# Mutating a minibinder against flagellar protein FliT

The target is flagellar protein FliT from Paraburkholderia.

Target sequence: MNKAVDDVLAEIINVSADLRGRLSELDRVECMVDGILSAPWLEQARTIIRTELMLLSRRKQDLLAKLEALRLDTADLALIPVLRREERDHVVLMRNAQRRVARK

Starting binder sequence: MEKSPKERYELAKKYAKENLEFAEKLLKEGKEKVEKGENPFTPEVKEFLDALKFIAGIVERSYPDVVKEPNEKLMKVIKEFEELAKKSE

Computed backbone of the complex, before any changes:
């Protein structure tokens, strides 16, 4: 039981790091000066990164649900609200990046 | 986005080829600049090569089977360009 919880927590940490990396990459693509690379190349990269962000966000939500199902004692449940707050922050960052693109 | 998985696959293959051809063109132009005594590695060229490396890496995560070989060639061309720039000082 504790090993299963530890494994899920480690995977959540890894997925969260991957989300931060992909958000950083998306920001770099969105800040590239027009004309350095062709628009189709940049659009391909944006599509890939956005797909990866969606899949990582879904994976994180599934892991949070799994964590809740595996641990029912009070200490483990106290961690779930903190971890869900981190996910909301990542969603806000992703939404703000999309709004920046839409205005341009 | 509206493209089928097969269409996205073919576009990744096409763009990997175009990236390589662009880098090869820059290397050829760089060699011509060195023959004239000019620096082939301007900030603008460096920015283009950095962007090409970055985009190629992103595409390779999704389409490794079709872009790995052209991306490996791309990295060799970029490395050759960087060595050319060192020699030109």
């Amino acid at each position: 039981m504790n090993k299963a919880v530890d494994d899920v927590l480690a995977e959540i940490i890894n997925v969260s790091a991957d989300l931060r990396g992909r958000l950083s990459e998306l920001d770099r693509v969105e800040c590239m000066v027009d004309g350095i690379l062709s628009a189709p190349w940049l659009e391909q990269a944006r599509t890939i990164i956005r797909t990866e962000l969606m899949l990582l966000s879904r994976r994180k939500q599934d892991l949070l649900a799994k964590l809740e199902a595996l641990r029912l004692d009070t200490a483990d449940l106290a961690l779930i609200p903190v971890l869900r707050r981190e996910e909301r922050d990542h969603v806000v960052l992703m939404r703000n990046a999309q709004r920046r693109v839409a205005r341009k | 986005m509206e493209k089928s998985p097969k269409e996205r696959y073919e576009l990744a293959k096409k763009y990997a080829k175009e990236n390589l051809e662009f880098a090869e063109k820059l290397l050829k132009e760089g060699k011509e600049k060195v023959e004239k005594g000019e620096n082939p590695f301007t900030p603008e060229v460096k920015e283009f090569l950095d962007a090409l490396k970055f985009i190629a890496g992103i595409v390779e995560r999704s389409y490794p089977d079709v872009v790995k070989e052209p991306n490996e060639k791309l990295m060799k061309v970029i490395k050759e360009f960087e060595e050319l720039a060192k020699k030109s000082e």

All structures and binding outcomes described here come from computation, not from experimental measurement.

## Candidate 1: S62->A

The mutation S62->A, in the binder's second helix, is predicted to stabilize the complex. Both serine and alanine rest against target I48, so the partner is unchanged. Alanine probably helps by removing a polar hydroxyl from beside a hydrocarbon side chain, and by being a better helix former. This candidate becomes the incumbent, the best design so far and the base for further mutation.

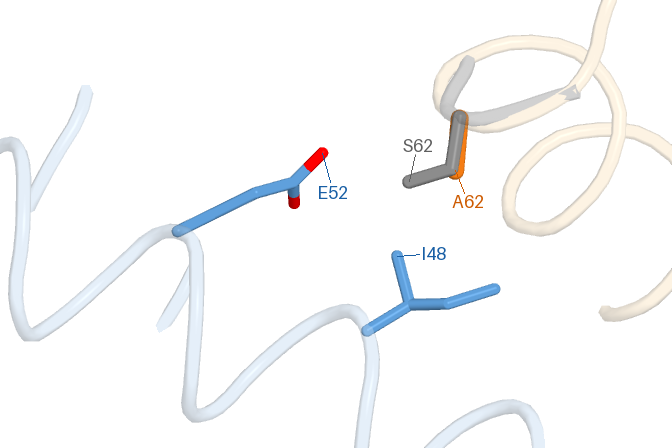
Binder mutation S62->A near target I48 and E52, with the old side chain in gray, the new one in orange and target residues in blue. Here and below, any dashes link polar atoms that lie close in one sampled model; some don't hold up in repeat predictions, and the text doesn't count them.

## Candidate 2: A62->W

At the same position, A62->W leaves the modelled interface about as good as before. Tryptophan keeps target I48, reaches T51 and hydrogen bonds to E52, but binder Y15 loses target Q44 and binder Y63 loses target I48. The gains and losses may cancel, and A62 stays.

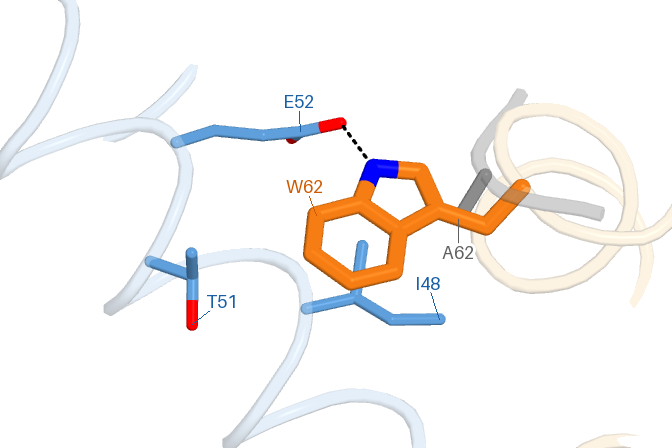
A62->W beside target I48, T51 and E52.

## Candidate 3: A51->Y

The calculation strongly disfavors A51->Y in the second helix. Alanine sits against target M32 and L37, and tyrosine extends to R28 and I36 as well, while contacts shift elsewhere and binder L52 parts from target W41. The ring is probably too large for this spot, however many residues it touches. The incumbent keeps A51.

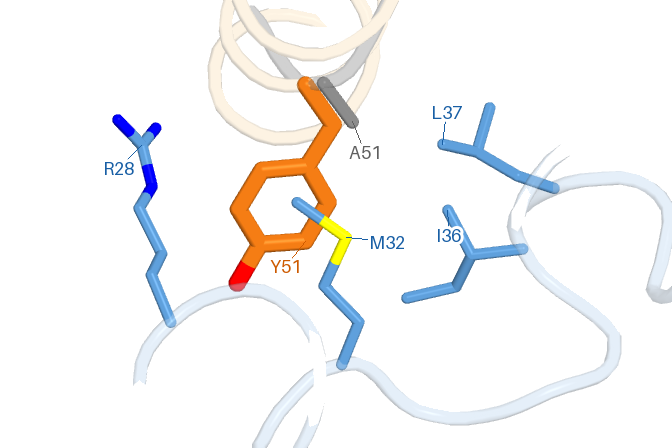
A51->Y among target R28, M32, I36 and L37.

## Candidate 4: N19->M

With N19->M in the first helix, the modelled interface improves. Either residue lies against target W41, but flexible, nonpolar methionine is plausibly a better match for an indole ring than a polar amide is. M19 joins A62 in the incumbent.

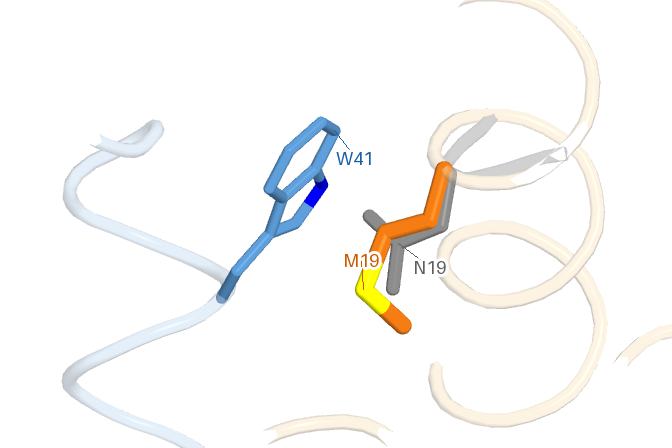
N19->M next to target W41.

## Candidate 5: I55->G

I55->G, in the second helix, is predicted to destabilize the complex. Isoleucine meets target L42 and A45, whereas glycine only grazes W41 and A45, and binder E18 loses its hydrogen bond to target W41. Removing the side chain likely leaves a cavity and loosens the helix, so I55 is retained.

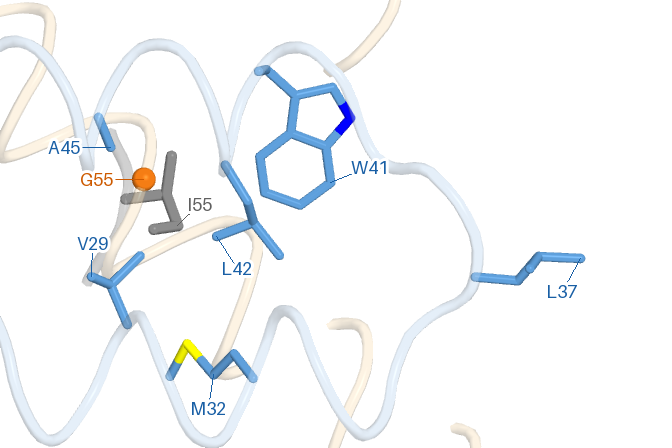
I55->G with target M32, L37, W41, L42 and A45.

## Candidate 6: Y15->N

The calculation is indifferent to Y15->N in the first helix. Tyrosine covers target P40, W41 and Q44; asparagine gives up P40, stays against W41 and hydrogen bonds to Q44. That bond may make up for the lost ring surface. The incumbent stands.

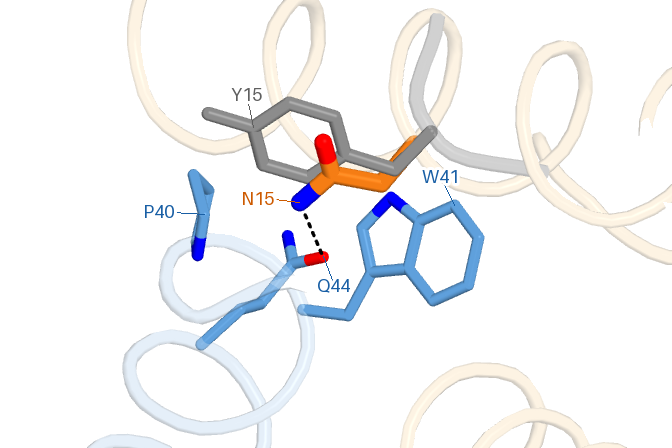
Y15->N alongside target P40, W41 and Q44.

## Candidate 7: I58->F

After I58->F in the second helix, the modelled interface deteriorates sharply. Isoleucine fits against target A45, I48 and I49. Phenylalanine trades I48 for target E25 and V29, and binder V59 also loses target I48. The rigid ring may wedge the surfaces apart, and it is not kept.

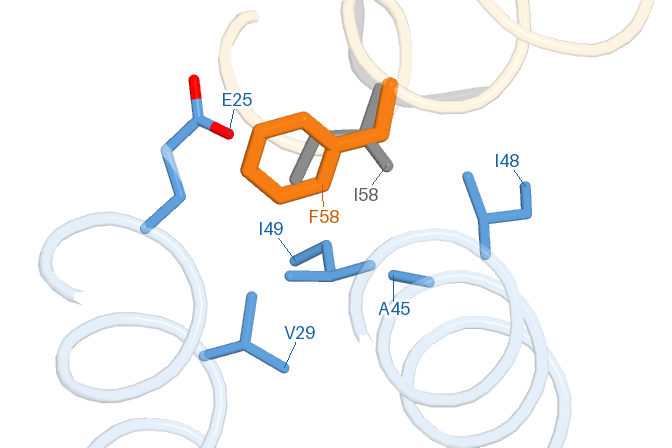
I58->F amid target E25, V29, A45, I48 and I49.

## Candidate 8: I58->M

I58->M is disfavored by the calculation. Methionine retains target A45 and I49 but not I48, and binder I55 comes away from target L42 and A45. Hydrophobicity alone seems insufficient here, perhaps because a longer, unbranched chain disturbs the neighboring fit. I58 remains.

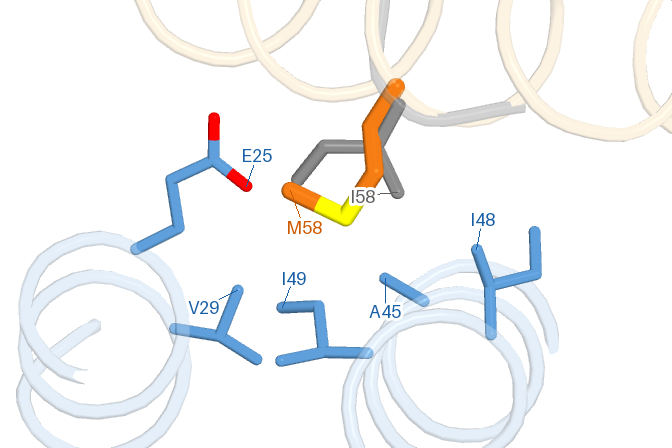
I58->M with target E25, V29, A45, I48 and I49.

## Candidate 9: E18->F

In the first helix, E18->F is predicted to destabilize the complex. Glutamate both touches target W41 and hydrogen bonds to it, while phenylalanine can only touch it. Binder I55 also loses target L42. The missing hydrogen bond is a likely cause, and the incumbent keeps E18.

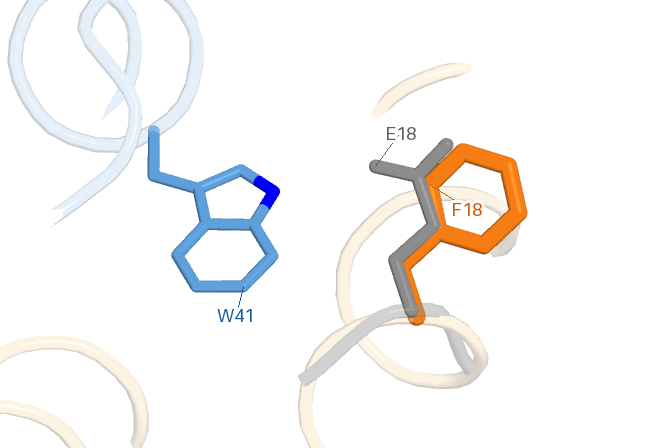
E18->F beside target W41.

## Candidate 10: Y63->H

Y63->H, in the loop after the second helix, makes little difference to predicted stability. Tyrosine leans on target I48, which histidine scarcely reaches, and binder I58 picks up target E25. The loop contact appears to contribute little, and the incumbent is unchanged.

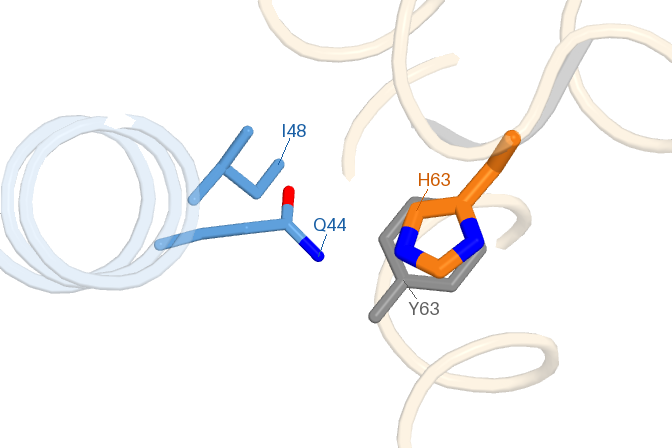
Y63->H near target Q44 and I48.

## Candidate 11: I55->L

I55->L is neither favored nor disfavored by the calculation. Leucine holds target L42 but lets go of A45, and binder L52 and V59 lose target L37 and I48, respectively. Taken with the glycine result, this suggests that nonpolar bulk matters more here than exact branching. I55 stays.

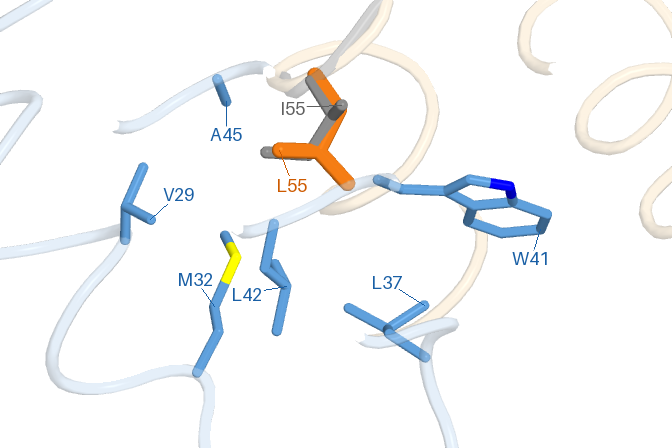
I55->L among target M32, L37, W41, L42 and A45.

## Candidate 12: F48->K

F48->K, in the second helix, is favored by the calculation. Phenylalanine contacts target I36 and L37, and lysine only I36, but binder F22 now meets target L37 and binder I55 meets target M32. Removing the ring may let these neighbors settle in, while lysine's hydrocarbon stem still covers I36. The incumbent now carries K48 along with M19 and A62.

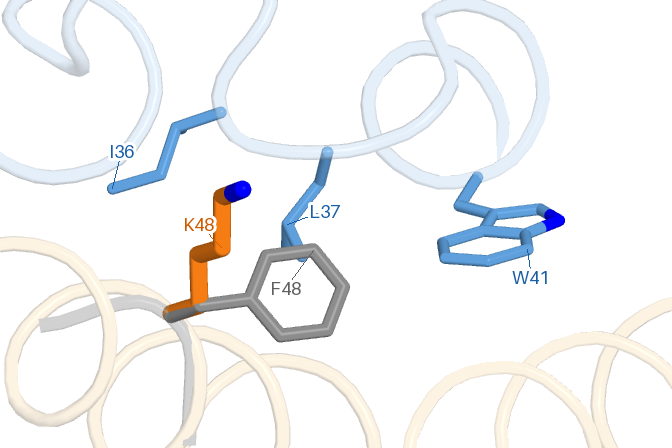
F48->K with target I36, L37 and W41.

## Candidate 13: A12->T

Predicted stability holds level with A12->T in the first helix. Alanine just brushes target Q44, and threonine forms a hydrogen bond to it. Such a bond at the rim may merely replace one to water. The mutation is not carried forward.

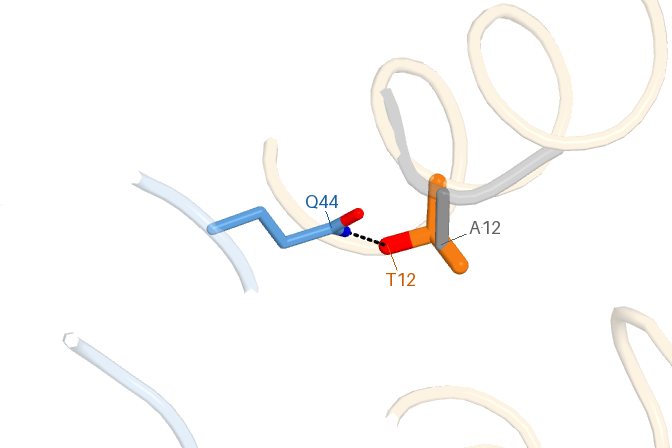
A12->T next to target Q44.

## Candidate 14: L52->I

The second-helix mutation L52->I comes out about even with the incumbent in the calculation. Leucine nestles against target L37 and W41, isoleucine only skims them, and binder F22 and I55 lose target L37. The contacts do not explain why this costs so little. L52 is kept.

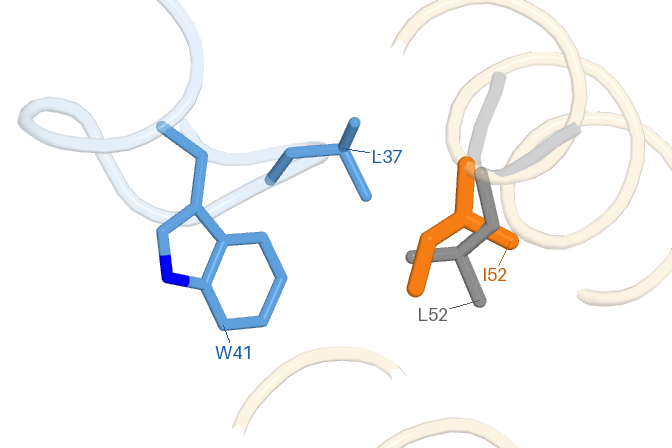
L52->I beside target L37 and W41.

## Candidate 15: A12->K

A12->K has essentially no predicted effect. Like alanine, lysine hardly reaches target Q44; elsewhere, binder V59 gains that residue and binder R61 fits less closely against target E52. Position 12 seems too peripheral to matter much, and it remains alanine.

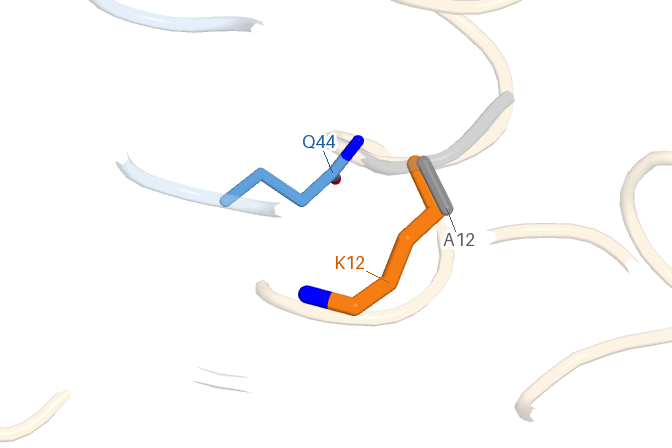
A12->K near target Q44.

## Candidate 16: M19->F

The modelled interface neither improves nor deteriorates with M19->F. Both side chains lie against target W41, while binder I55 shifts from target M32 and L42 to W41. Either nonpolar residue apparently serves, and M19 stays.

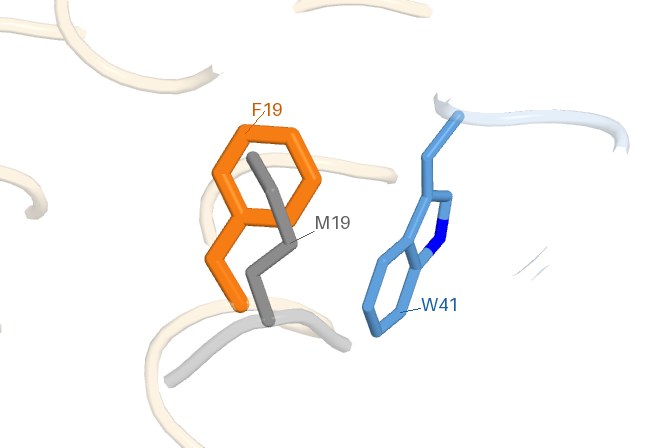
M19->F alongside target W41.

## Candidate 17: K48->R

K48->R is neutral in the calculation. Arginine preserves the contact with target I36 and adds a hydrogen bond to the backbone of target G35. The cost of ordering a long side chain may offset that bond. The incumbent retains K48.

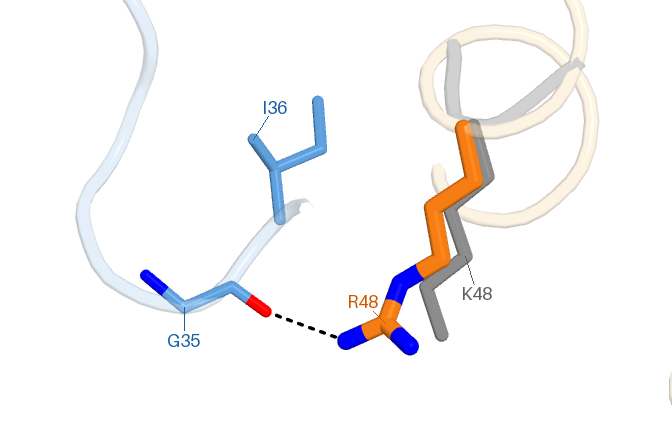
K48->R with target G35 and I36.

## Candidate 18: E47->R

Reversing a charge in the second helix with E47->R leaves predicted stability much the same. Glutamate rests on target I36, whereas arginine makes only glancing contact. Neither forms a salt bridge to the target, which may be why charge matters little. E47 remains.

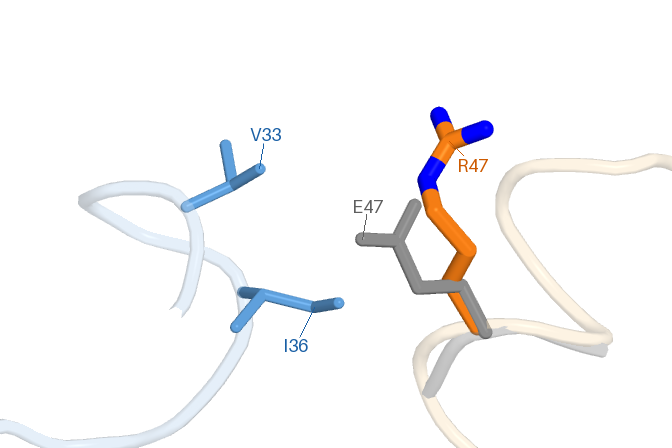
E47->R near target V33 and I36.

## Candidate 19: I58->L

The calculation puts I58->L on a par with the incumbent. Leucine keeps target I49 and exchanges A45 and I48 for E25. Losing target I48 therefore cannot by itself explain the phenylalanine and methionine results; a compact, branched shape may matter more. I58 is retained.

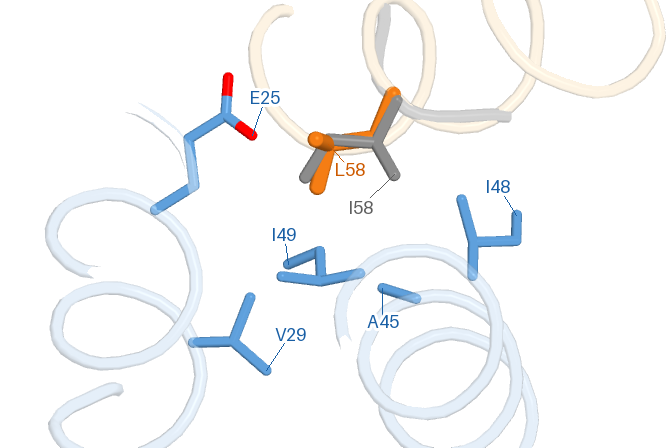
I58->L amid target E25, V29, A45, I48 and I49.

## The final design: N19->M, F48->K and S62->A

The best design overall is candidate 12, which combines these three mutations. The calculation strongly favors it over the starting binder, and its interface is predicted with confidence.

Final binder sequence: MEKSPKERYELAKKYAKEMLEFAEKLLKEGKEKVEKGENPFTPEVKEKLDALKFIAGIVERAYPDVVKEPNEKLMKVIKEFEELAKKSE

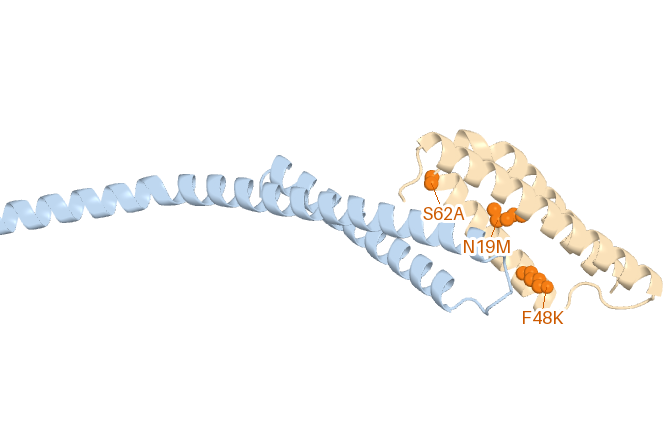
The whole final complex, with the target in pale blue, the binder in pale orange and side chains that differ from the start as orange spheres.

## What FliT wants from a binder

The predictions favor a helix that lays closely fitting nonpolar side chains along target M32, L37, L42, A45, I48 and I49. That means a small residue such as alanine at binder position 51, isoleucine or leucine at 55 and 58, and alanine over serine at 62, where tryptophan adds nothing. Binder F54 covers target E25, R28, V29 and M32, and binder R61 forms salt bridges with target E25 and E52, though neither position is tested by mutation.

Around target W41, the calculation prefers a hydrogen-bonding glutamate at binder position 18 and a nonpolar methionine or phenylalanine at 19. Beside target I36, it prefers lysine or arginine to phenylalanine at binder position 48. Binder positions 12, 15, 47, 52 and 63 tolerate the substitutions tried.

The predictions argue against bulky rings at binder positions 51 and 58, methionine at 58, glycine at 55 and phenylalanine at 18. Extra contacts or hydrogen bonds do not reliably improve the modelled interface, which seems to depend more on matching each side chain's size and polarity to its site.